# Design review: a nanobody against bacterial acyl carrier protein

Target, a bacterial acyl carrier protein: MKETKQLLKDLKNLISKETGVSREEIALNSHFEEDLNIDTFEFANLMISVEEVFNVEINPEDIEKIKTVQNLLHFLEDNL

Starting nanobody, numbered sequentially along the chain: EVQLVESGGGLVQAGGSLRLSCVASGIISDSHRMAWYRQPPGNERDWVATIKNGKTNYADSVKGRFTVSRDNAKNTLYLQMNSLEPEDTATYYCWDINREIWGQGTLVTVSS

Predicted complex (target, then binder):
Amino acid sequence: MKETKQLLKDLKNLISKETGVSREEIALNSHFEEDLNIDTFEFANLMISVEEVFNVEINPEDIEKIKTVQNLLHFLEDNL
Amino acid sequence: EVQLVESGGGLVQAGGSLRLSCVASGIISDSHRMAWYRQPPGNERDWVATIKNGKTNYADSVKGRFTVSRDNAKNTLYLQMNSLEPEDTATYYCWDINREIWGQGTLVTVSS
């Protein structure tokens, strides 16, 4: 619970820093493209930043499954 | 050099309207994510509205009353503010993520 809340906070901060989407726009059920208006180029750069900041590896197969903020949070919970 | 300059603020009665402008130095395009933020007196900056590729998002507190738009030929971002309330009193700032810059702000005061 506390760890997940902190992870979500850190993730929202990273998304906002890398894309310019405000933290207030970001919800767990937000779709990166459809809700947050994050295009393919921005998303690719975000995934690179996620790998670096969280020290994880995100394969092409994983990227295809990451459509929402909650999807990315779940991936991080499973791979940290 | 000048990056972002907001204008159009002032004193307005509740229920009134204002249109803010943000003139960017340099070319902006539809792909630029630009936003309006506001800072009420004594508070932190709050997000107001965002535009990218013609798609807009708004904070719940302003949805239906404010409209963000962009004129790329004039390098200008606009915020049309209708049905203004005293709670809208703030300094309004323009933000451009691609340049990582803020404007100097324009003060809006809404009297009851």

All structures and binding effects described here come from a model's predictions of the interface, not from measurements.

## 1. T50->V

T50->V is predicted to be severely damaging. In the parent sequence, T50 in CDR2 hydrogen bonds to target E25. Valine has nearly the same shape but no hydroxyl, and the model cannot place this design reliably. The missing bond may matter in this setting, and the starting sequence remains the parent.

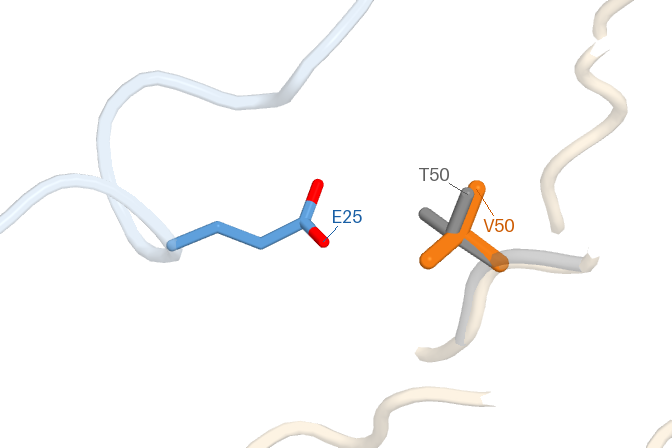
T50->V overlaid on the parent pose near target E25, with the old side chain gray, the new one orange and target residues blue. Here and below, any dashes link polar atoms that lie close in one sampled model; only those that persist from model to model count as bonds in the text.

## 2. T50->R

With T50->R, the design comes out far behind in the prediction. Arginine could in principle turn the hydrogen bond to target E25 into a salt bridge, yet no dependable complex emerges. It may be too long for the space threonine occupies.

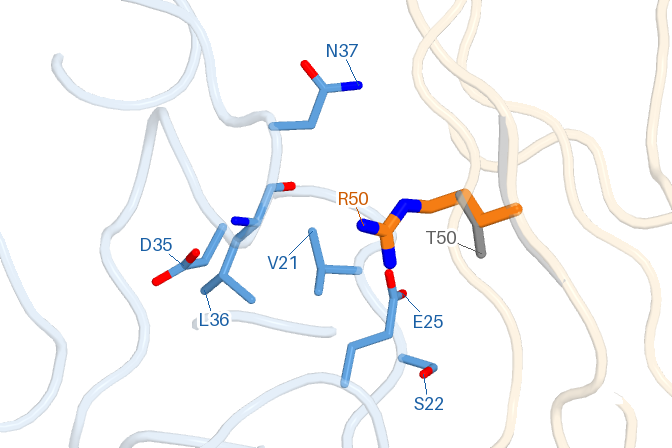
T50->R overlaid on the parent pose near target V21, E25 and D35.

## 3. R33->K

R33->K is expected to hurt badly. R33 in CDR1 hydrogen bonds to the backbone of target T19, L36 and N37, rests against G20 and V21, and forms a salt bridge with E42. Lysine keeps the charge, but the binding mode becomes uncertain. Its single amine probably cannot replace the broad guanidinium group, which donates hydrogen bonds in several directions.

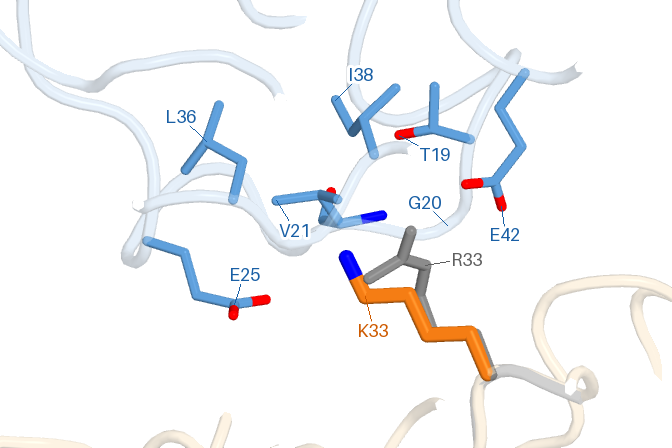
R33->K overlaid on the parent pose near target T19, L36 and E42.

## 4. R33->V

The prediction puts R33->V far behind the parent sequence. Valine is short and nonpolar, so it can supply neither the salt bridge to target E42 nor the side-chain bonds to the target backbone. That likely explains why the model finds no convincing arrangement.

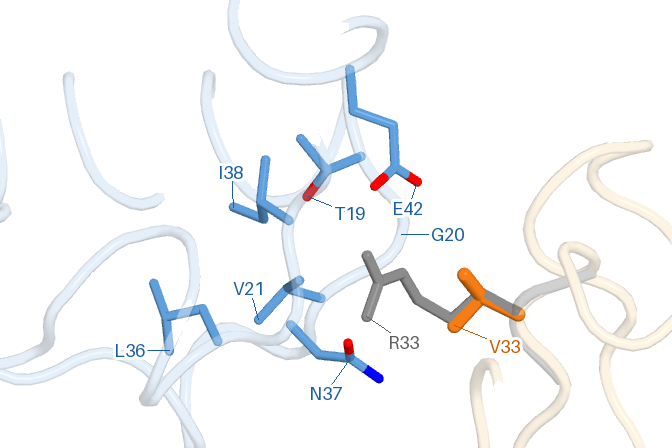
R33->V overlaid on the parent pose near target T19, N37 and E42.

## 5. T50->N/N57->Y/I97->L

Together, T50->N/N57->Y/I97->L are predicted to be very damaging. In the parent, T50 and N57 of CDR2 hydrogen bond to target E25, N57 also bonds to the backbone of target D35, and I97 of CDR3 lies against target G20. Tyrosine adds considerable bulk at a polar contact, but the complex is too uncertain to interpret and no single substitution can be blamed.

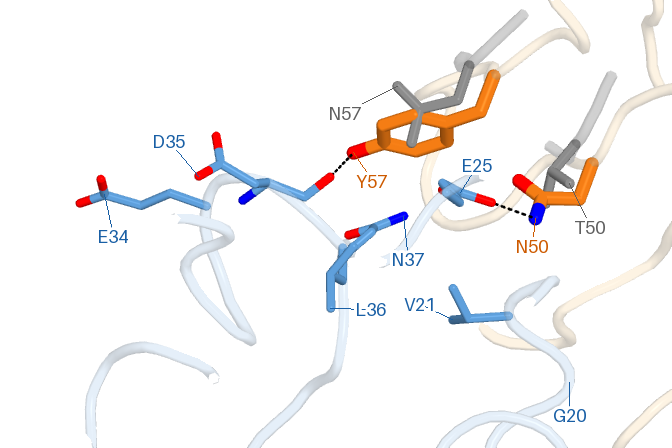
The N57->Y and T50->N substitutions near target E25 and D35.

## 6. R33->Y/T50->I/I97->K

R33->Y/T50->I/I97->K comes out far behind, with no trustworthy placement. The design removes the arginine that pairs with target E42 and the hydroxyl that bonds to E25, while putting a charge near G20. Losing R33 may be enough on its own, so this says little about lysine at binder position 97.

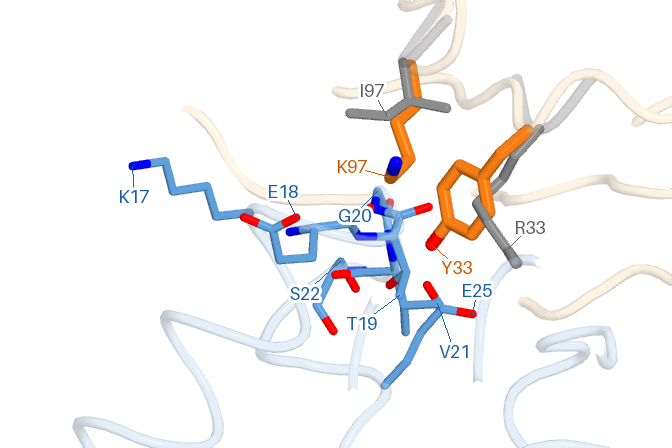
R33->Y and I97->K overlaid on the parent pose near target T19, G20 and V21.

## 7. R33->F

A large predicted loss follows R33->F. Phenylalanine offers a flat surface that might cover target G20 and V21, but it has no charge or hydrogen bond donor. The model fails to settle on a complex, suggesting that bulk cannot stand in for arginine's polar contacts.

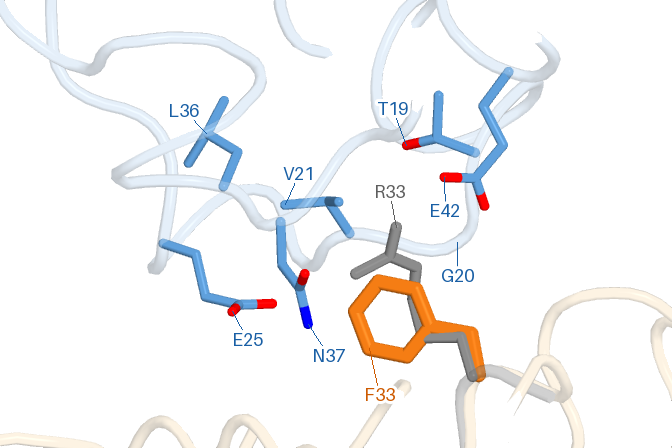
R33->F overlaid on the parent pose near target G20, V21 and E42.

## 8. T50->I

T50->I is expected to hurt severely. Isoleucine keeps threonine's branching but is larger and cannot hydrogen bond to target E25, and the docking becomes unreliable. This parent appears sensitive to changes beside that carboxylate.

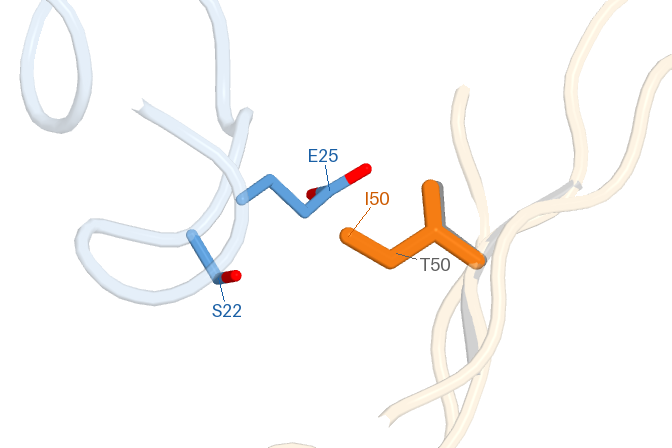
T50->I overlaid on the parent pose near target S22 and E25.

## 9. K52->S

K52->S falls far behind in the prediction. K52 in CDR2 forms salt bridges with target D39 and E42, lies along N37 and makes a backbone hydrogen bond with it. Serine lacks the reach and charge to engage the acidic pair, a plausible reason that no well-defined complex remains.

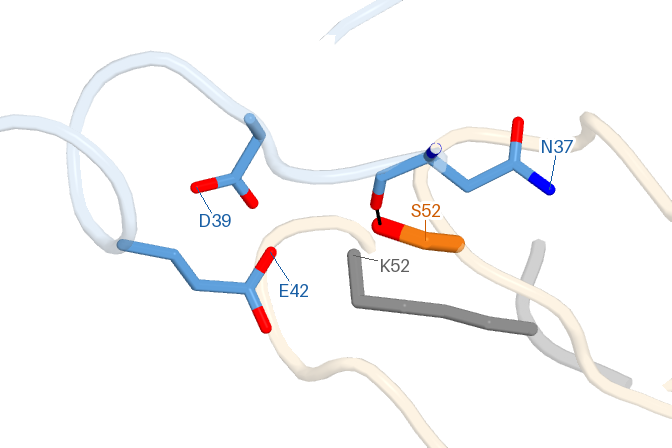
K52->S near target N37, D39 and E42.

## 10. I97->V

I97->V is predicted to be tolerated, with essentially no change. The shorter valine still rests against target G20, so isoleucine's extra carbon seems dispensable. Elsewhere, binder R33 loses its packing with target G20 and V21, and framework residue W47 loses a backbone hydrogen bond to target E24. With no gain, the parent keeps I97.

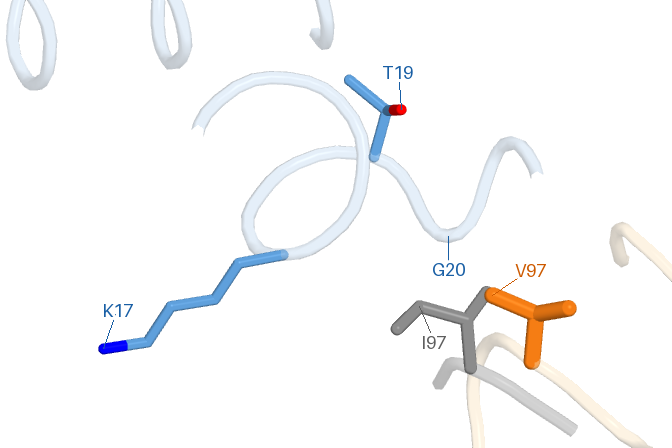
I97->V near target K17, T19 and G20.

## 11. K52->R

K52->R is predicted to be strongly damaging. The positive charge that pairs with target D39 and E42 is preserved, yet the model cannot position the nanobody with confidence. Taken with the serine result, this suggests that the site depends on lysine's length and compact tip as well as its charge.

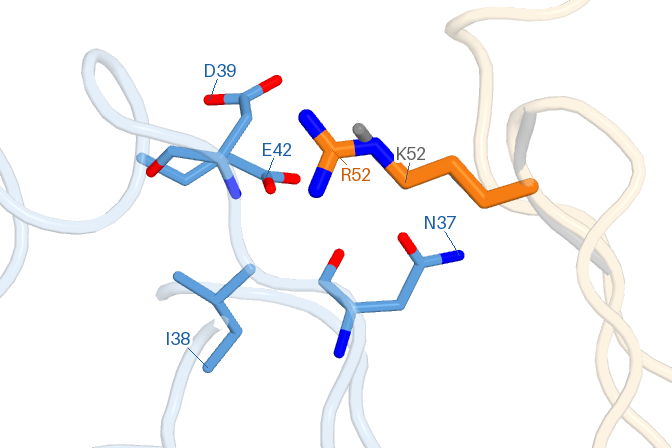
K52->R overlaid on the parent pose near target N37, D39 and E42.

## 12. T50->K/N57->Y/I97->M

The combination T50->K/N57->Y/I97->M is expected to hurt greatly. Both small polar residues facing target E25 become much larger, and a flexible methionine replaces the isoleucine at target G20. Crowding near E25 is a possible cause, but there is no reliable structure to check and the effects cannot be separated.

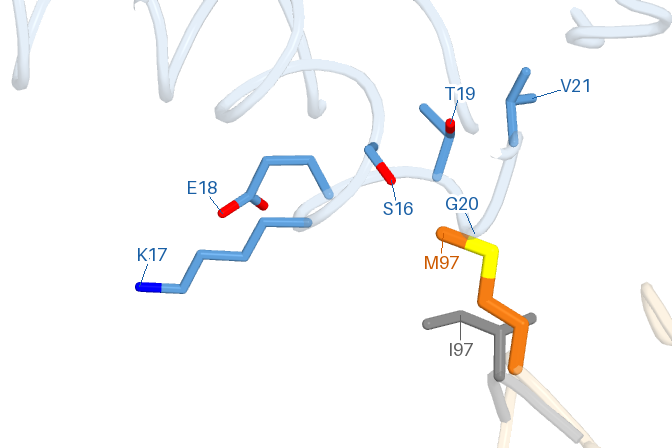
I97->M overlaid on the parent pose near target K17, T19 and G20.

## 13. N57->R

On its own, N57->R comes out far behind in the prediction. Asparagine links target E25 to the backbone of D35 through hydrogen bonds. Arginine suits the acidic surroundings in charge, but its placement is unresolved, perhaps because it overshoots a gap that the short amide spans.

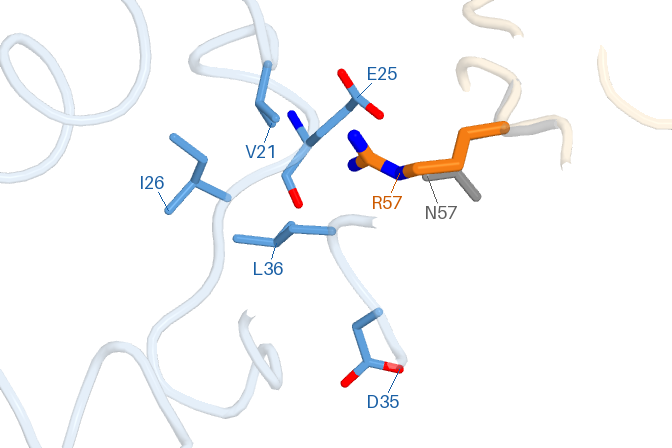
N57->R overlaid on the parent pose near target E25, D35 and L36.

## 14. T50->S/N57->S/I97->V

T50->S/N57->S/I97->V is predicted to be highly damaging and yields no credible complex. Since I97->V alone is neutral, suspicion falls on the serines, singly or together. Both can hydrogen bond, but they may lack the shape or reach to meet target E25 and D35 as the parent residues do.

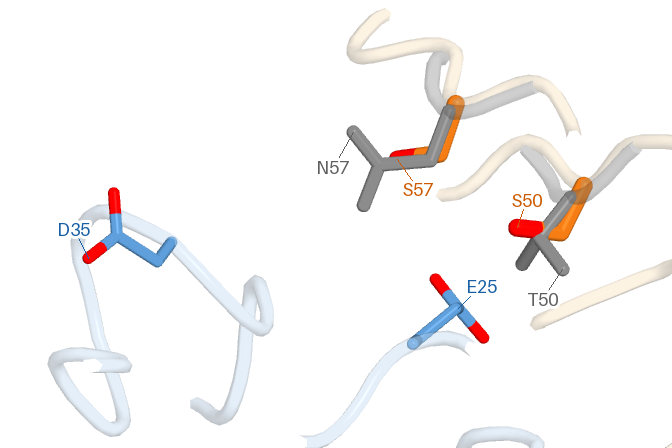
N57->S and T50->S overlaid on the parent pose near target E25 and D35.

## 15. I97->S

I97->S is predicted to be advantageous. Where isoleucine lies against target G20, serine only grazes T19 and G20, so the contacts do not explain the gain. A polar side chain may be more comfortable beside this stretch of exposed target backbone. This design becomes the parent sequence.

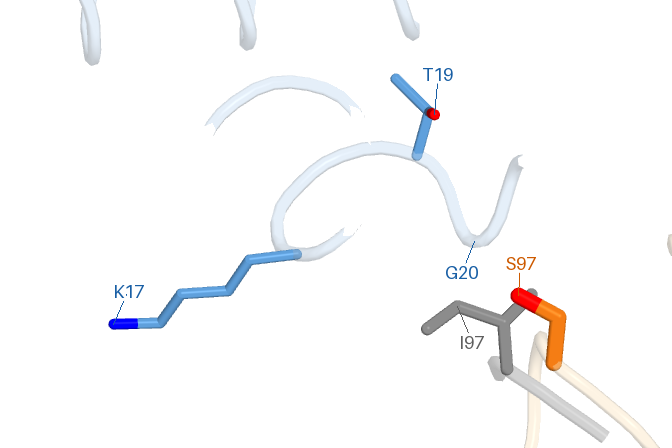
I97->S near target K17, T19 and G20.

## 16. K55->R

K55->R comes out ahead in the prediction. K55 in CDR2 hydrogen bonds to the backbone of target E34 and leans on N37. Arginine keeps both contacts and adds hydrogen bonds to N37 and the backbone of E33, which its wider donor group plausibly allows.

Elsewhere, binder S97 gains a hydrogen bond to the backbone of target T19. Binder T50 loses its bond to target E25, and N57 loses its bond to the D35 backbone, so neither bond appears essential here. R55 joins S97 in the parent sequence.

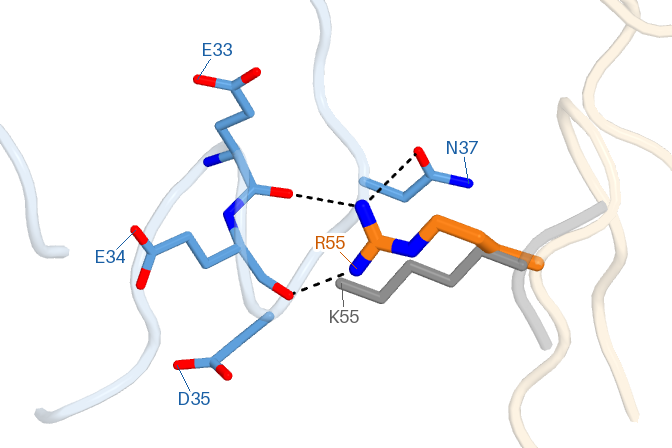
K55->R near target E33, E34 and N37.

## 17. T50->V/R55->I/S97->K

T50->V/R55->I/S97->K is expected to help. V50 only brushes target E25, as T50 does in the parent. I55 gives up arginine's hydrogen bonds but stays against target N37. K97 trades serine's bond to the target T19 backbone for packing along T19 and G20. Binder W95 also gains contact with target G20, while R33 loses contact with V21.

T50->V is severely damaging in design 1, but this parent has no hydrogen bond from T50 to lose, which may be why valine now fits. Closer CDR3 packing could account for the gain, although no substitution is isolated. All three carry forward.

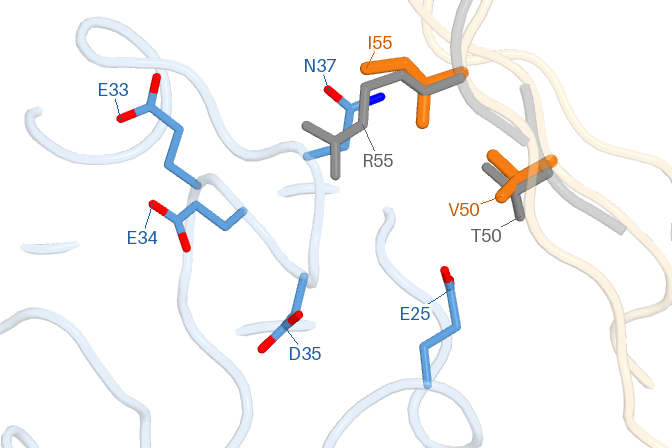
R55->I and T50->V near target E25, E34 and N37.

## 18. K97->R

The prediction for K97->R is a large step backward. Lysine lies along target T19 and G20 without a salt bridge, so retaining its charge need not retain its fit. The arginine design has no dependable placement, possibly because the broader tip is hard to accommodate. The parent keeps K97.

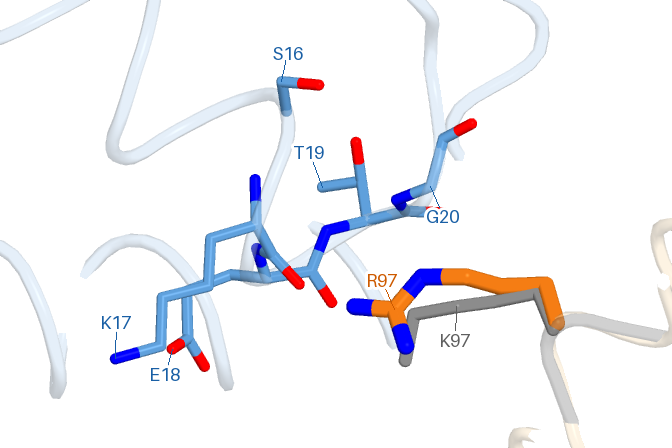
K97->R overlaid on the parent pose near target K17, T19 and G20.

## 19. A59->S

A59->S is predicted to be severely damaging. A59 in CDR2 makes no consistent contact with the target, and serine adds only a hydroxyl, yet the modelled complex becomes unreliable. The contacts offer no explanation, and A59 stays.

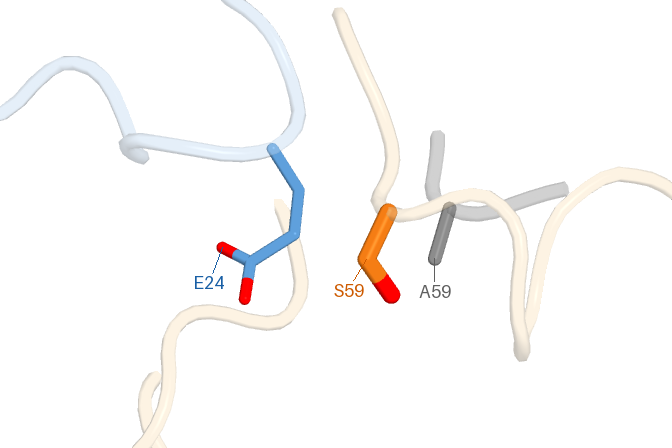
A59->S near target E24.

## The best design and what the target favors

Design 17 is the best overall, differing from the start by T50->V/K55->I/I97->K. It comes out far ahead of the starting nanobody in the prediction, though its modelled interface is only moderately confident.

Final sequence: EVQLVESGGGLVQAGGSLRLSCVASGIISDSHRMAWYRQPPGNERDWVAVIKNGITNYADSVKGRFTVSRDNAKNTLYLQMNSLEPEDTATYYCWDKNREIWGQGTLVTVSS

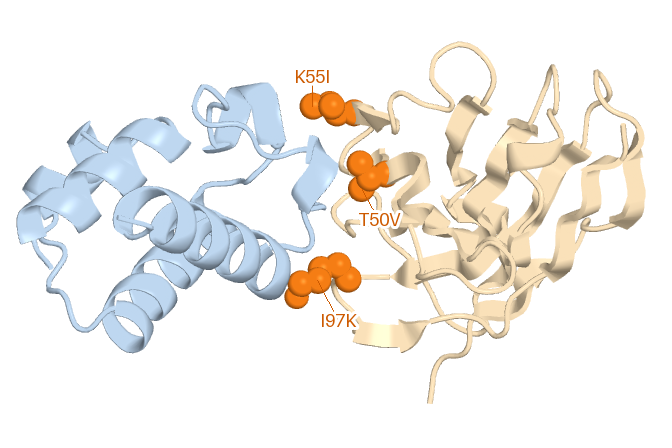
The final complex, with the target pale blue, the nanobody pale orange and the side chains changed from the start as orange spheres.

The predictions favor a binder that meets this acidic, loop-rich surface with precisely fitted positive residues. Binder position 33 needs arginine to reach target E42 and the backbone of T19, L36 and N37. Position 52 needs lysine to lie along target N37 and pair with D39 and E42. Even exchanging lysine and arginine is strongly disfavored at both.

Around target E25, the predictions favor compact residues. Binder N57 keeps its hydrogen bond there, and every design replacing it falls behind. Position 50 takes threonine, or valine in the context of the later substitutions. Framework W47 covers target S22, E24 and E25, although it is never varied.

Positions 55 and 97 allow more choice. Against target N37, arginine at binder position 55 is favored over lysine, and isoleucine works within the final combination. Beside target T19 and G20, serine at binder position 97 is favored over isoleucine, and lysine fits the final combination, with W95 also touching G20.

The predictions argue against adding arginine simply because the target is acidic: it is damaging at binder positions 50, 52, 57 and 97. They also disfavor bulky residues facing target E25, and serine in place of binder A59. Several of these preferences are tested in only one parent sequence and may shift as the surrounding residues change.